# Designing an antibody Fv against ribosomal protein uL30

The target was large ribosomal subunit protein uL30 from Chloroflexota: MKLLQRLKKTRRLRMMMMARLKIRWDRSQIGYPEDQRRTIRALGLRRLHQTIERDDSPTIRGMLHKVRHLISVEILEGGTK

The starting Fv, with heavy (HC) and light (LC) chains each numbered sequentially: VH: QVQLVQSGAEVKKPGSSVKVSCKASGGSLYFNLVSWVRQAPGQGLEWMGWIVPFMGKTNYAQKFQGRVIITADESSNTAYMELNSLKSEDTAVYYCAKTGLYIGSDGSFTALMGRSIWGQGTMVTVSS VL: DIVLTQTPLSLPVSLGDQASISCRSSQSLVDSNGNNYLHWYLQKPGQSPKLLIYKASNRASGVPDRFSGSGSGTDFTLKISRVEAEDLGVYFCSQDLGNLGWTFGAGTKLELK

In silico complex, binder last:
Amino acid sequence: MKLLQRLKKTRRLRMMMMARLKIRWDRSQIGYPEDQRRTIRALGLRRLHQTIERDDSPTIRGMLHKVRHLISVEILEGGTK
Amino acid sequence: QVQLVQSGAEVKKPGSSVKVSCKASGGSLYFNLVSWVRQAPGQGLEWMGWIVPFMGKTNYAQKFQGRVIITADESSNTAYMELNSLKSEDTAVYYCAKTGLYIGSDGSFTALMGRSIWGQGTMVTVSS
Amino acid sequence: DIVLTQTPLSLPVSLGDQASISCRSSQSLVDSNGNNYLHWYLQKPGQSPKLLIYKASNRASGVPDRFSGSGSGTDFTLKISRVEAEDLGVYFCSQDLGNLGWTFGAGTKLELK
């Protein structure tokens, strides 16, 4: 019980301190290489114009860089809109 | 949460170069716009340029074009401003500032100024 | 280039006074969506600038409600309803329209009479 509650608090605090990214799928992957199509799926984008959130990480940065011409990105760290 | 810590004060001779660092903690600079602004003693604020690391894009004020180089190192989460061919009128406090961005797939971006924060400033003195 | 002209350059006040600072732009700062790309900063002695107001009228996080911004297009105003000692310093307007670079006004020094 207490260990699980402590793990939940630690994870929640880390998520509050981590930068969040708002990612929208803007342009179709049709006509682009297979690795870019896999990257779109790996990000969790299922349909055009869908918006998702991800934590900023080295892995996510690499994925977003690969498909930056297909998506838009905004950092969601605290403060105003 | 995000803090920008700049390198220490420097004293330089005319004709030399200075490279000021700006390290972020509590968040990444990669998806941000990092701007450099200076302030000569008793004077107002003067924009020097910015970098958007995610886009690999820089923009320099015309006054500094050819003398300023702004870079960012993702692994160290640090932005740099290098000013070459220093003159006495370059004596100033140099600030880095970061702001959030919306980055579109068309290569456009919009600064989210409500999220801007500034470093503490770095005094650079140019004298013989 | 966009030029920002602040008036007055020096504003002597007594604590508790209302203060008003003007910023005029040489070009309209409104975009196609109606957003005004005019911002206000306070720089206290020995400190870096701190954002007060962004997009003409939005208070930054932690900024007291005695600060308000208004205006559109080319004419903008910052008001302080009751000046406190912590409000003394130099106020700058700035713009970042069109990602062409940042511009600052010359500053308005808010100081005690």
């Amino acid at each position: 019980m207490k260990l699980l509650q402590r793990l939940k608090k630690t994870r929640r605090l880390r998520m509050m301190m981590m930068a969040r990214l708002k990612i929208r799928w803007d342009r179709s992957q049709i006509g682009y290489p297979e690795d870019q199509r896999r990257t779109i799926r790996a990000l969790g984008l299922r349909r055009l114009h869908q918006t998702i959130e991800r934590d900023d990480s080295p892995t996510i940065r690499g994925m977003l860089h690969k498909v930056r011409h297909l998506i838009s990105v905004e950092i969601l760290e605290g403060g105003t809109k | 949460q995000v803090q920008l810590v700049q390198s220490g004060a420097e004293v330089k001779k005319p004709g030399s170069s200075v490279k000021v660092s700006c390290k972020a903690s509590g968040g990444s600079l990669y998806f941000n716009l990092v701007s450099w602004v200076r302030q000569a003693p008793g004077q107002g604020l003067e924009w020097m340029g910015w970098i958007v690391p995610f886009m690999g894009k820089t923009n320099y004020a015309q006054k500094f074009q050819g003398r300023v180089i702004i870079t960012a190192d993702e692994s160290s989460n640090t932005a740099y401003m290098e000013l070459n061919s220093l003159k006495s009128e370059d004596t100033a406090v140099y600030y880095c500032a970061k702001t959030g961005l919306y980055i579109g797939s068309d290569g456009s971006f919009t600064a989210l100024m409500g999220r801007s924060i500034w470093g503490q400033g770095t005094m650079v003195t140019v004298s013989s | 280039d966009i030029v920002l002209t602040q008036t007055p350059l020096s504003l002597p006040v007594s604590l508790g006074d209302q203060a008003s600072i003007s910023c005029r732009s040489s070009q309209s700062l409104v975009d196609s969506n109606g957003n005004n790309y005019l911002h206000w900063y306070l720089q206290k002695p020995g400190q870096s600038p701190k954002l007060l107001i962004y997009k003409a009228s939005n208070r930054a996080s932690g900024v007291p409600d005695r600060f308000s911004g208004s205006g559109s297009g080319t004419d903008f105003t910052l008001k302080i309803s009751r000046v406190e000692a912590e409000d003394l310093g130099v106020y700058f307007c700035s713009q970042d329209l069109g990602n062409l670079g940042w511009t600052f006004g010359a500053g308005t020094k808010l100081e005690l009479k």

All structures here were computed, and every effect on binding is a prediction from how a model scored the interface, not a measurement.

## CDR-H3 and its neighbours

Candidate 1, HC G100R with LC W102F, scored above the starting design. In CDR-H3, Gly100 had only grazed target Ile75. Arg100 hydrogen-bonded to the backbone of Ile75 and lay against both that residue and target Glu77. Arginine's length and positive charge plausibly suit this acidic stretch. LC position 102, in CDR-L3, made no lasting contact with either side chain, so Arg100 was the likelier contributor, though it was not tested alone. This candidate became the parent.

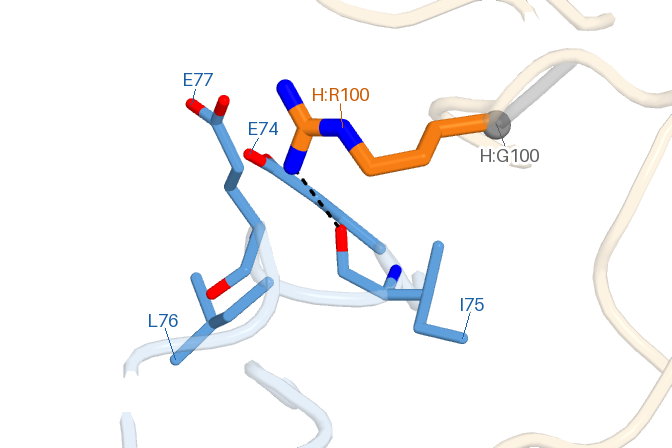
HC G100R beside target Glu74, Ile75, Leu76 and Glu77, with the old side chain gray, the new one orange and target residues blue. Each close-up shows one of several predicted models, with close polar atoms joined by dashes; the text counts only contacts that most of the models share.

Candidate 2, HC Y30N/R100P/S105G, scored far below the parent, and the model could not place it reliably. In the parent, Tyr30 of CDR-H1 rested on target Arg61, and Arg100 held target Ile75 and Glu77. Ser105 of CDR-H3 hydrogen-bonded to target Asp26, touched Leu70 and paired backbones with Ile71. Proline restricts a loop and glycine loosens it, but no single swap could be blamed. All were discarded.

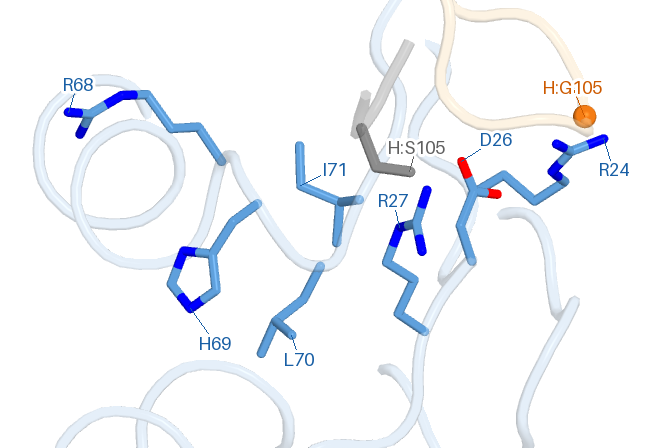
HC S105G, laid onto the parent's pose, near target Asp26, Arg27, Leu70 and Ile71.

With HC G104S, candidate 3 scored above the parent and replaced it. Gly104 of CDR-H3 had brushed target Ile71 and Ser72, and serine added only a faint contact with Asp26. These contacts did not explain the gain.

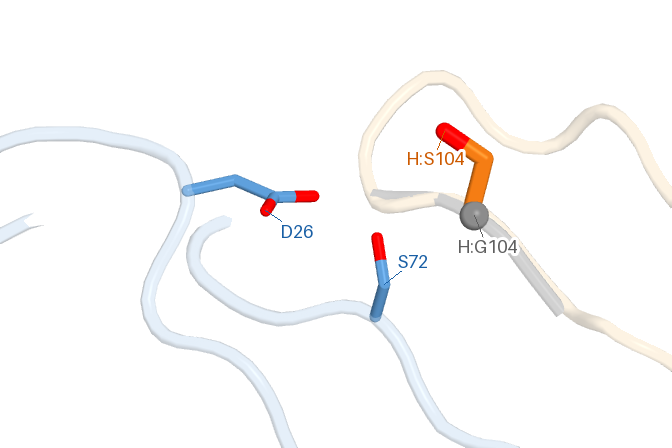
HC G104S near target Asp26 and Ser72.

## CDR-H1, CDR-H2 and the target helix

HC Y30R, candidate 4, scored far below the parent and was dropped. Tyr30 had lain against Arg61 in the target helix, whereas the variant had no dependable placement. An aromatic ring offers arginine a flat, electron-rich face. The swap removed that face and brought in a like charge, either of which may have hurt.

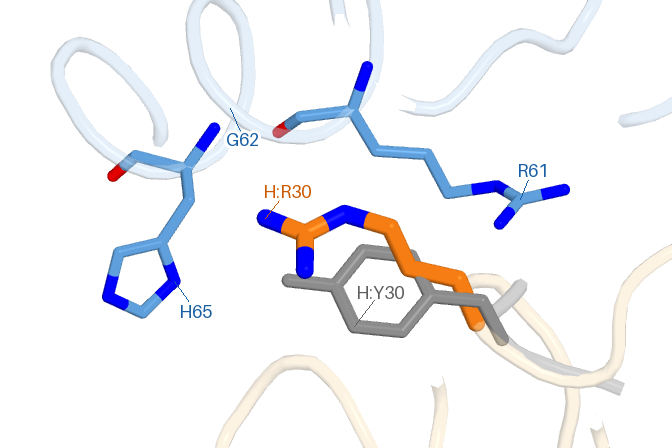
HC Y30R, laid onto the parent's pose, near target Arg61, Gly62 and His65.

Candidate 5 combined HC F54I/Y102L and scored far below the parent, which stayed in place. Phe54 of CDR-H2 had covered target Leu64, Arg68 and Val73, while Tyr102 of CDR-H3 had touched and hydrogen-bonded to target Ser72. With both rings replaced by branched aliphatic side chains, the model found no convincing complex. Their separate effects could not be read from this pair.

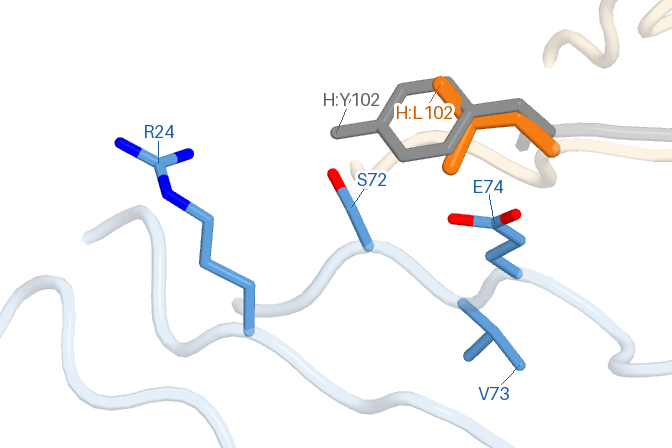
HC Y102L near target Arg24, Ser72, Val73 and Glu74.

Candidate 6, HC F54M alone, also scored far below the parent and was set aside. The contacts of Phe54 with target Leu64, Arg68 and Val73 gave way to an uncertain placement. Methionine is hydrophobic and fairly large, so those properties were apparently not enough. The patch seemed to favor a broad, rigid ring, which would also fit the result with isoleucine.

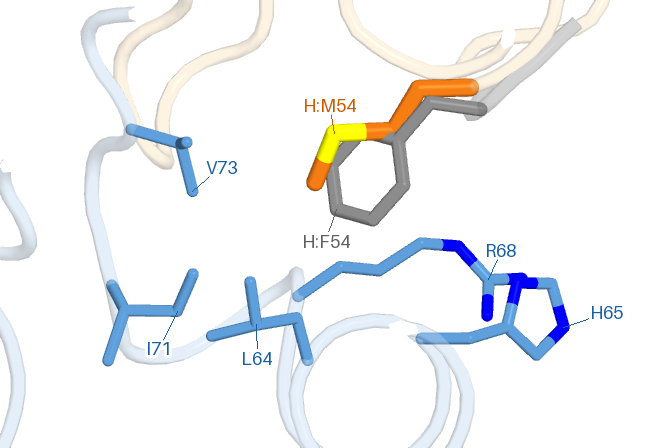
HC F54M among target Leu64, His65, Arg68, Ile71 and Val73.

## Along the target strand

Candidate 7, HC N32Y, scored above the parent and was carried forward. Asn32 of CDR-H1 had scarcely reached target Ile75. Tyr32 settled against it and hydrogen-bonded to target Glu77. Tyrosine probably suited the site because its ring could cover a nonpolar side chain while its hydroxyl met a carboxylate.

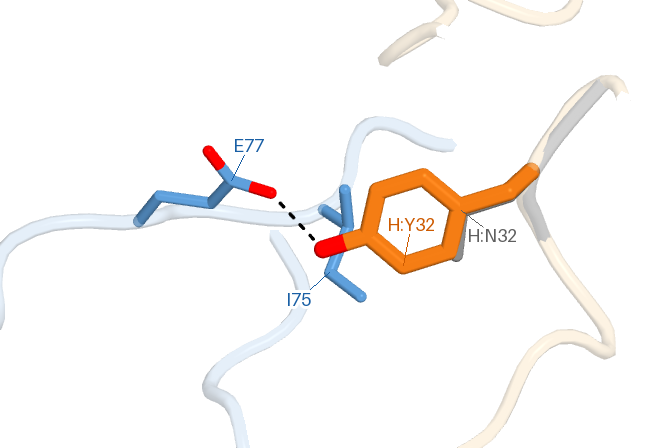
HC N32Y beside target Ile75 and Glu77.

HC M55N/L101V/Y102R, candidate 8, scored above the parent and became the new one. Tyr102 had hydrogen-bonded to target Arg24 and Ser72; Arg102 instead lay along target Glu74 and formed a salt bridge with it. Asn55 of CDR-H2 came lightly against target Arg68, where methionine had made no lasting contact. Val101, like the leucine before it, only skimmed target residues 73 to 75.

Other contacts moved too. HC Ser28 gained a hydrogen bond to target Arg61, and HC Phe31 reached target Ile75 as HC Arg100 stopped leaning on it. HC Ser105 traded target Asp26 for Arg27. With so much changing, the salt bridge was only one possible source of the gain.

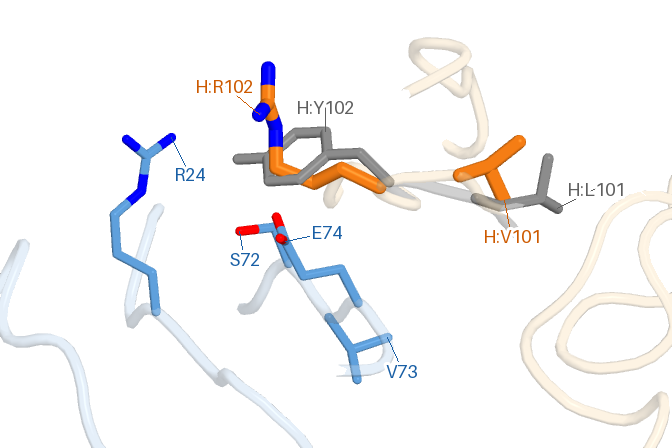
HC Y102R and L101V near target Arg24, Ser72, Val73 and Glu74.

Candidate 9, HC S104T, scored level with the parent and was not kept. Serine had grazed target Arg68, Ile71 and Ser72, and threonine grazed the latter two. At such a loose contact, an extra methyl group apparently mattered little.

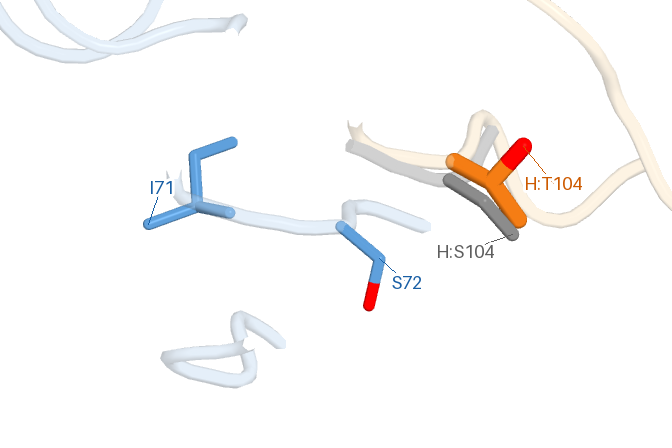
HC S104T near target Ile71 and Ser72.

HC S105Y left candidate 10 about even with the parent, so serine stayed. Ser105 had touched target Arg27, His69, Leu70 and Ile71. Tyrosine exchanged the close contact with Ile71 for one with Asp26 but preserved the backbone hydrogen bond to Ile71. That bond may have mattered more than side-chain size.

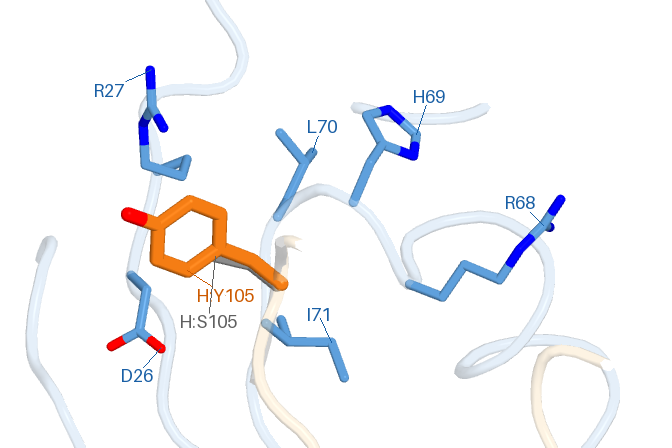
HC S105Y near target Asp26, Arg27, His69, Leu70 and Ile71.

## The rim and the loops across the site

Candidate 11, HC G56D/F109V, scored much like the parent and was not adopted. Neither position 56 in CDR-H2 nor 109 in CDR-H3 engaged the target steadily before or after, which probably explained why a new charge and a lost ring passed unnoticed.

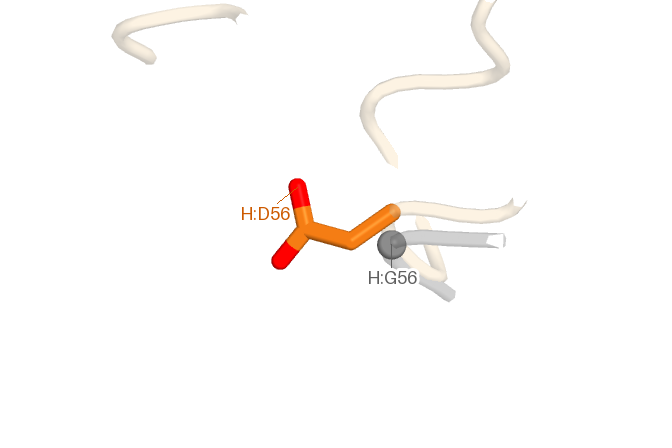
HC G56D, with no target residue close enough to be drawn.

Candidate 12, HC Y32S/R100G with LC F102W, scored below the parent and was rejected. Tyr32 had rested on target Ile75. Arg100 had formed a salt bridge with target Glu74, bonded to the Ile75 backbone and touched Glu77. Serine and glycine kept none of this, and LC position 102 remained out of contact. The binder shifted, and HC Lys98 gained a salt bridge to target Glu77, evidently without making up the loss. The result supported long side chains at this end of the strand, without separating their contributions.

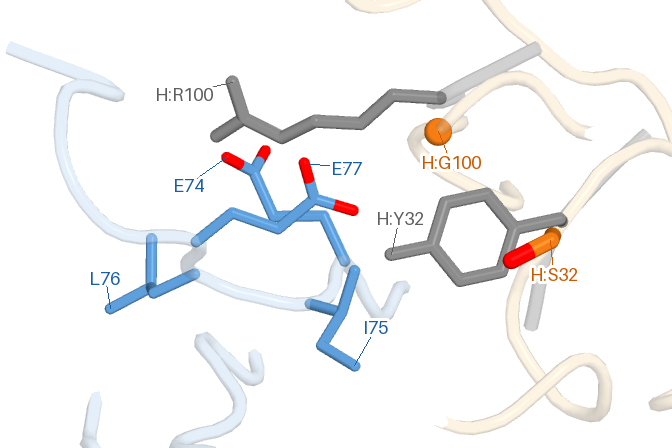
HC R100G and Y32S near target Glu74, Ile75, Leu76 and Glu77.

For candidate 13, LC L97V, the score was essentially unchanged, and the parent stood. Neither side chain at this CDR-L3 position held a contact with the target, so shortening it had little to disturb.

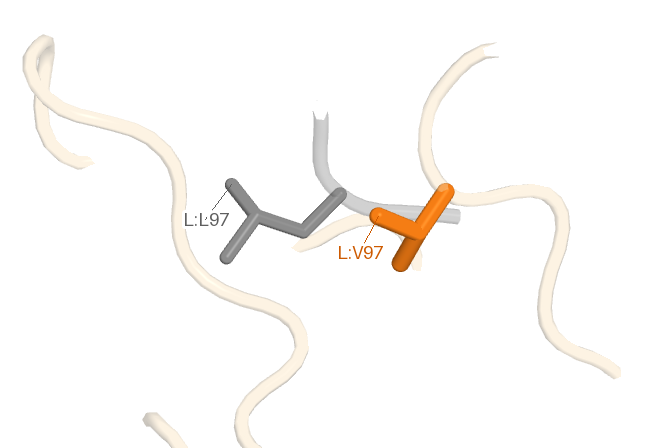
LC L97V, with no target residue near enough to be drawn.

Candidate 14, HC S104G with LC N35D/D96N, scored on a par with the parent and went no further. Glycine brushed target Arg68, Ile71 and Ser72 just as serine had. The LC positions, in CDR-L1 and CDR-L3, stayed clear of the target. Serine's earlier advantage therefore may have depended on its surroundings, unless the LC swaps masked its loss.

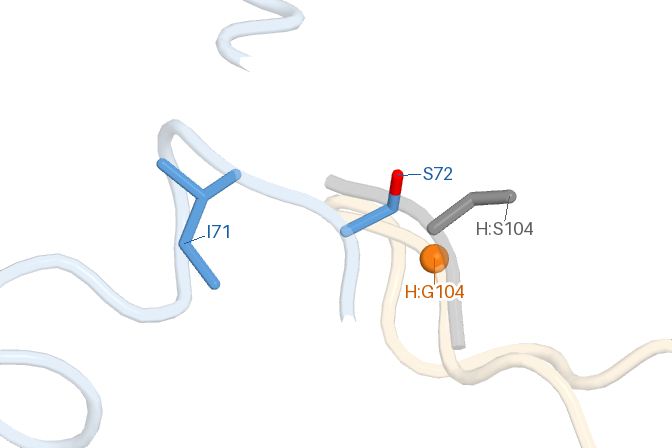
HC S104G near target Ile71 and Ser72.

HC R102I, candidate 15, scored about the same as the parent, which was retained. Isoleucine still lay against target Glu74 but could not form arginine's salt bridge, and HC Phe31 lost touch with target Ile75. The charge at 102 thus appeared dispensable, which cautions against crediting the salt bridge for candidate 8.

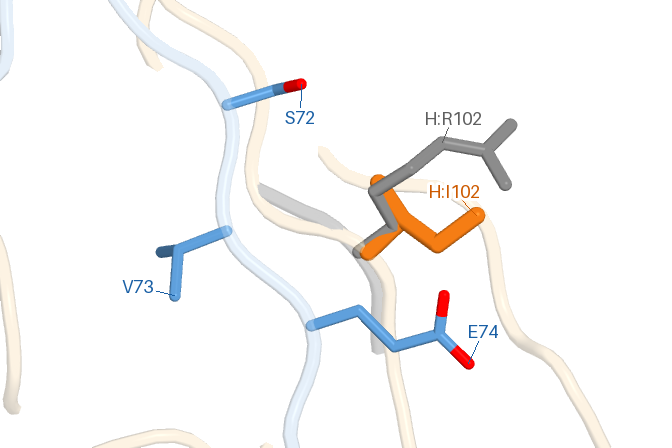
HC R102I near target Ser72, Val73 and Glu74.

Candidate 16, HC Y30K/F54M/R102N, scored far below the parent and was discarded, with no trustworthy model of the complex. It gave up Tyr30 against target Arg61, Phe54 against target Leu64, His65, Arg68 and Val73, and Arg102 against target Glu74. F54M alone had caused a similar fall in an earlier parent, so the lysine and asparagine could not be judged individually.

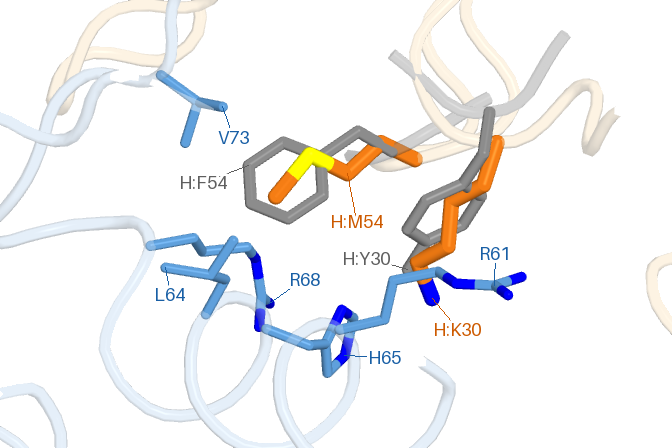
HC F54M and Y30K near target Arg61, Leu64, His65, Arg68 and Val73.

## The whole interface

The best design was candidate 8, carrying HC N32Y/M55N/G100R/L101V/Y102R/G104S and LC W102F. It scored far above the starting design, and its interface was predicted with confidence.

Its sequence: VH: QVQLVQSGAEVKKPGSSVKVSCKASGGSLYFYLVSWVRQAPGQGLEWMGWIVPFNGKTNYAQKFQGRVIITADESSNTAYMELNSLKSEDTAVYYCAKTRVRISSDGSFTALMGRSIWGQGTMVTVSS VL: DIVLTQTPLSLPVSLGDQASISCRSSQSLVDSNGNNYLHWYLQKPGQSPKLLIYKASNRASGVPDRFSGSGSGTDFTLKISRVEAEDLGVYFCSQDLGNLGFTFGAGTKLELK

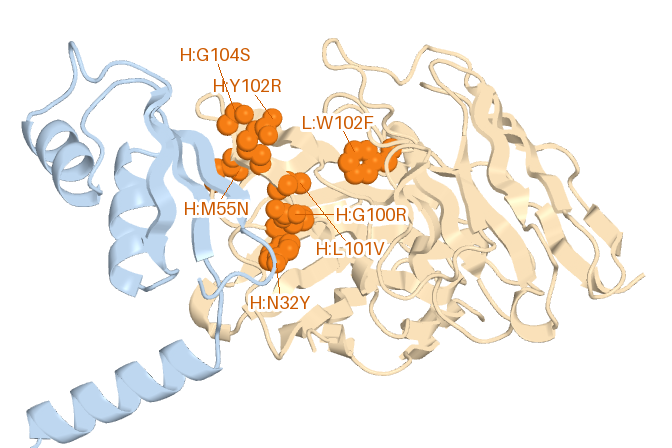
The final complex, with the target pale blue, the binder pale orange and side chains that differ from the start as orange spheres.

The predictions favored a heavy-chain interface with aromatic rings against the target helix: Tyr30 on target Arg61, and Phe54 across target Leu64, His65, Arg68 and Val73. HC Phe31 spanned the helix and strand, while HC Ser28 and framework Glu74 gave target Arg61 polar partners, although these three were never varied.

Along the target strand, the models favored backbone pairing from HC Ile103 to Val73 and from HC position 105 to Ile71. They also favored HC Tyr32 over target Ile75 and the long, positive HC Arg100 near target Glu74 and Glu77. HC position 102 accepted arginine or isoleucine against target Glu74, 104 accepted small residues, and 105 took serine or tyrosine. Swaps confined to positions out of contact offered no predicted gain.

Above all, the predictions argued against trimming HC positions 32 and 100 together, placing arginine at HC position 30, or giving up the ring at HC position 54.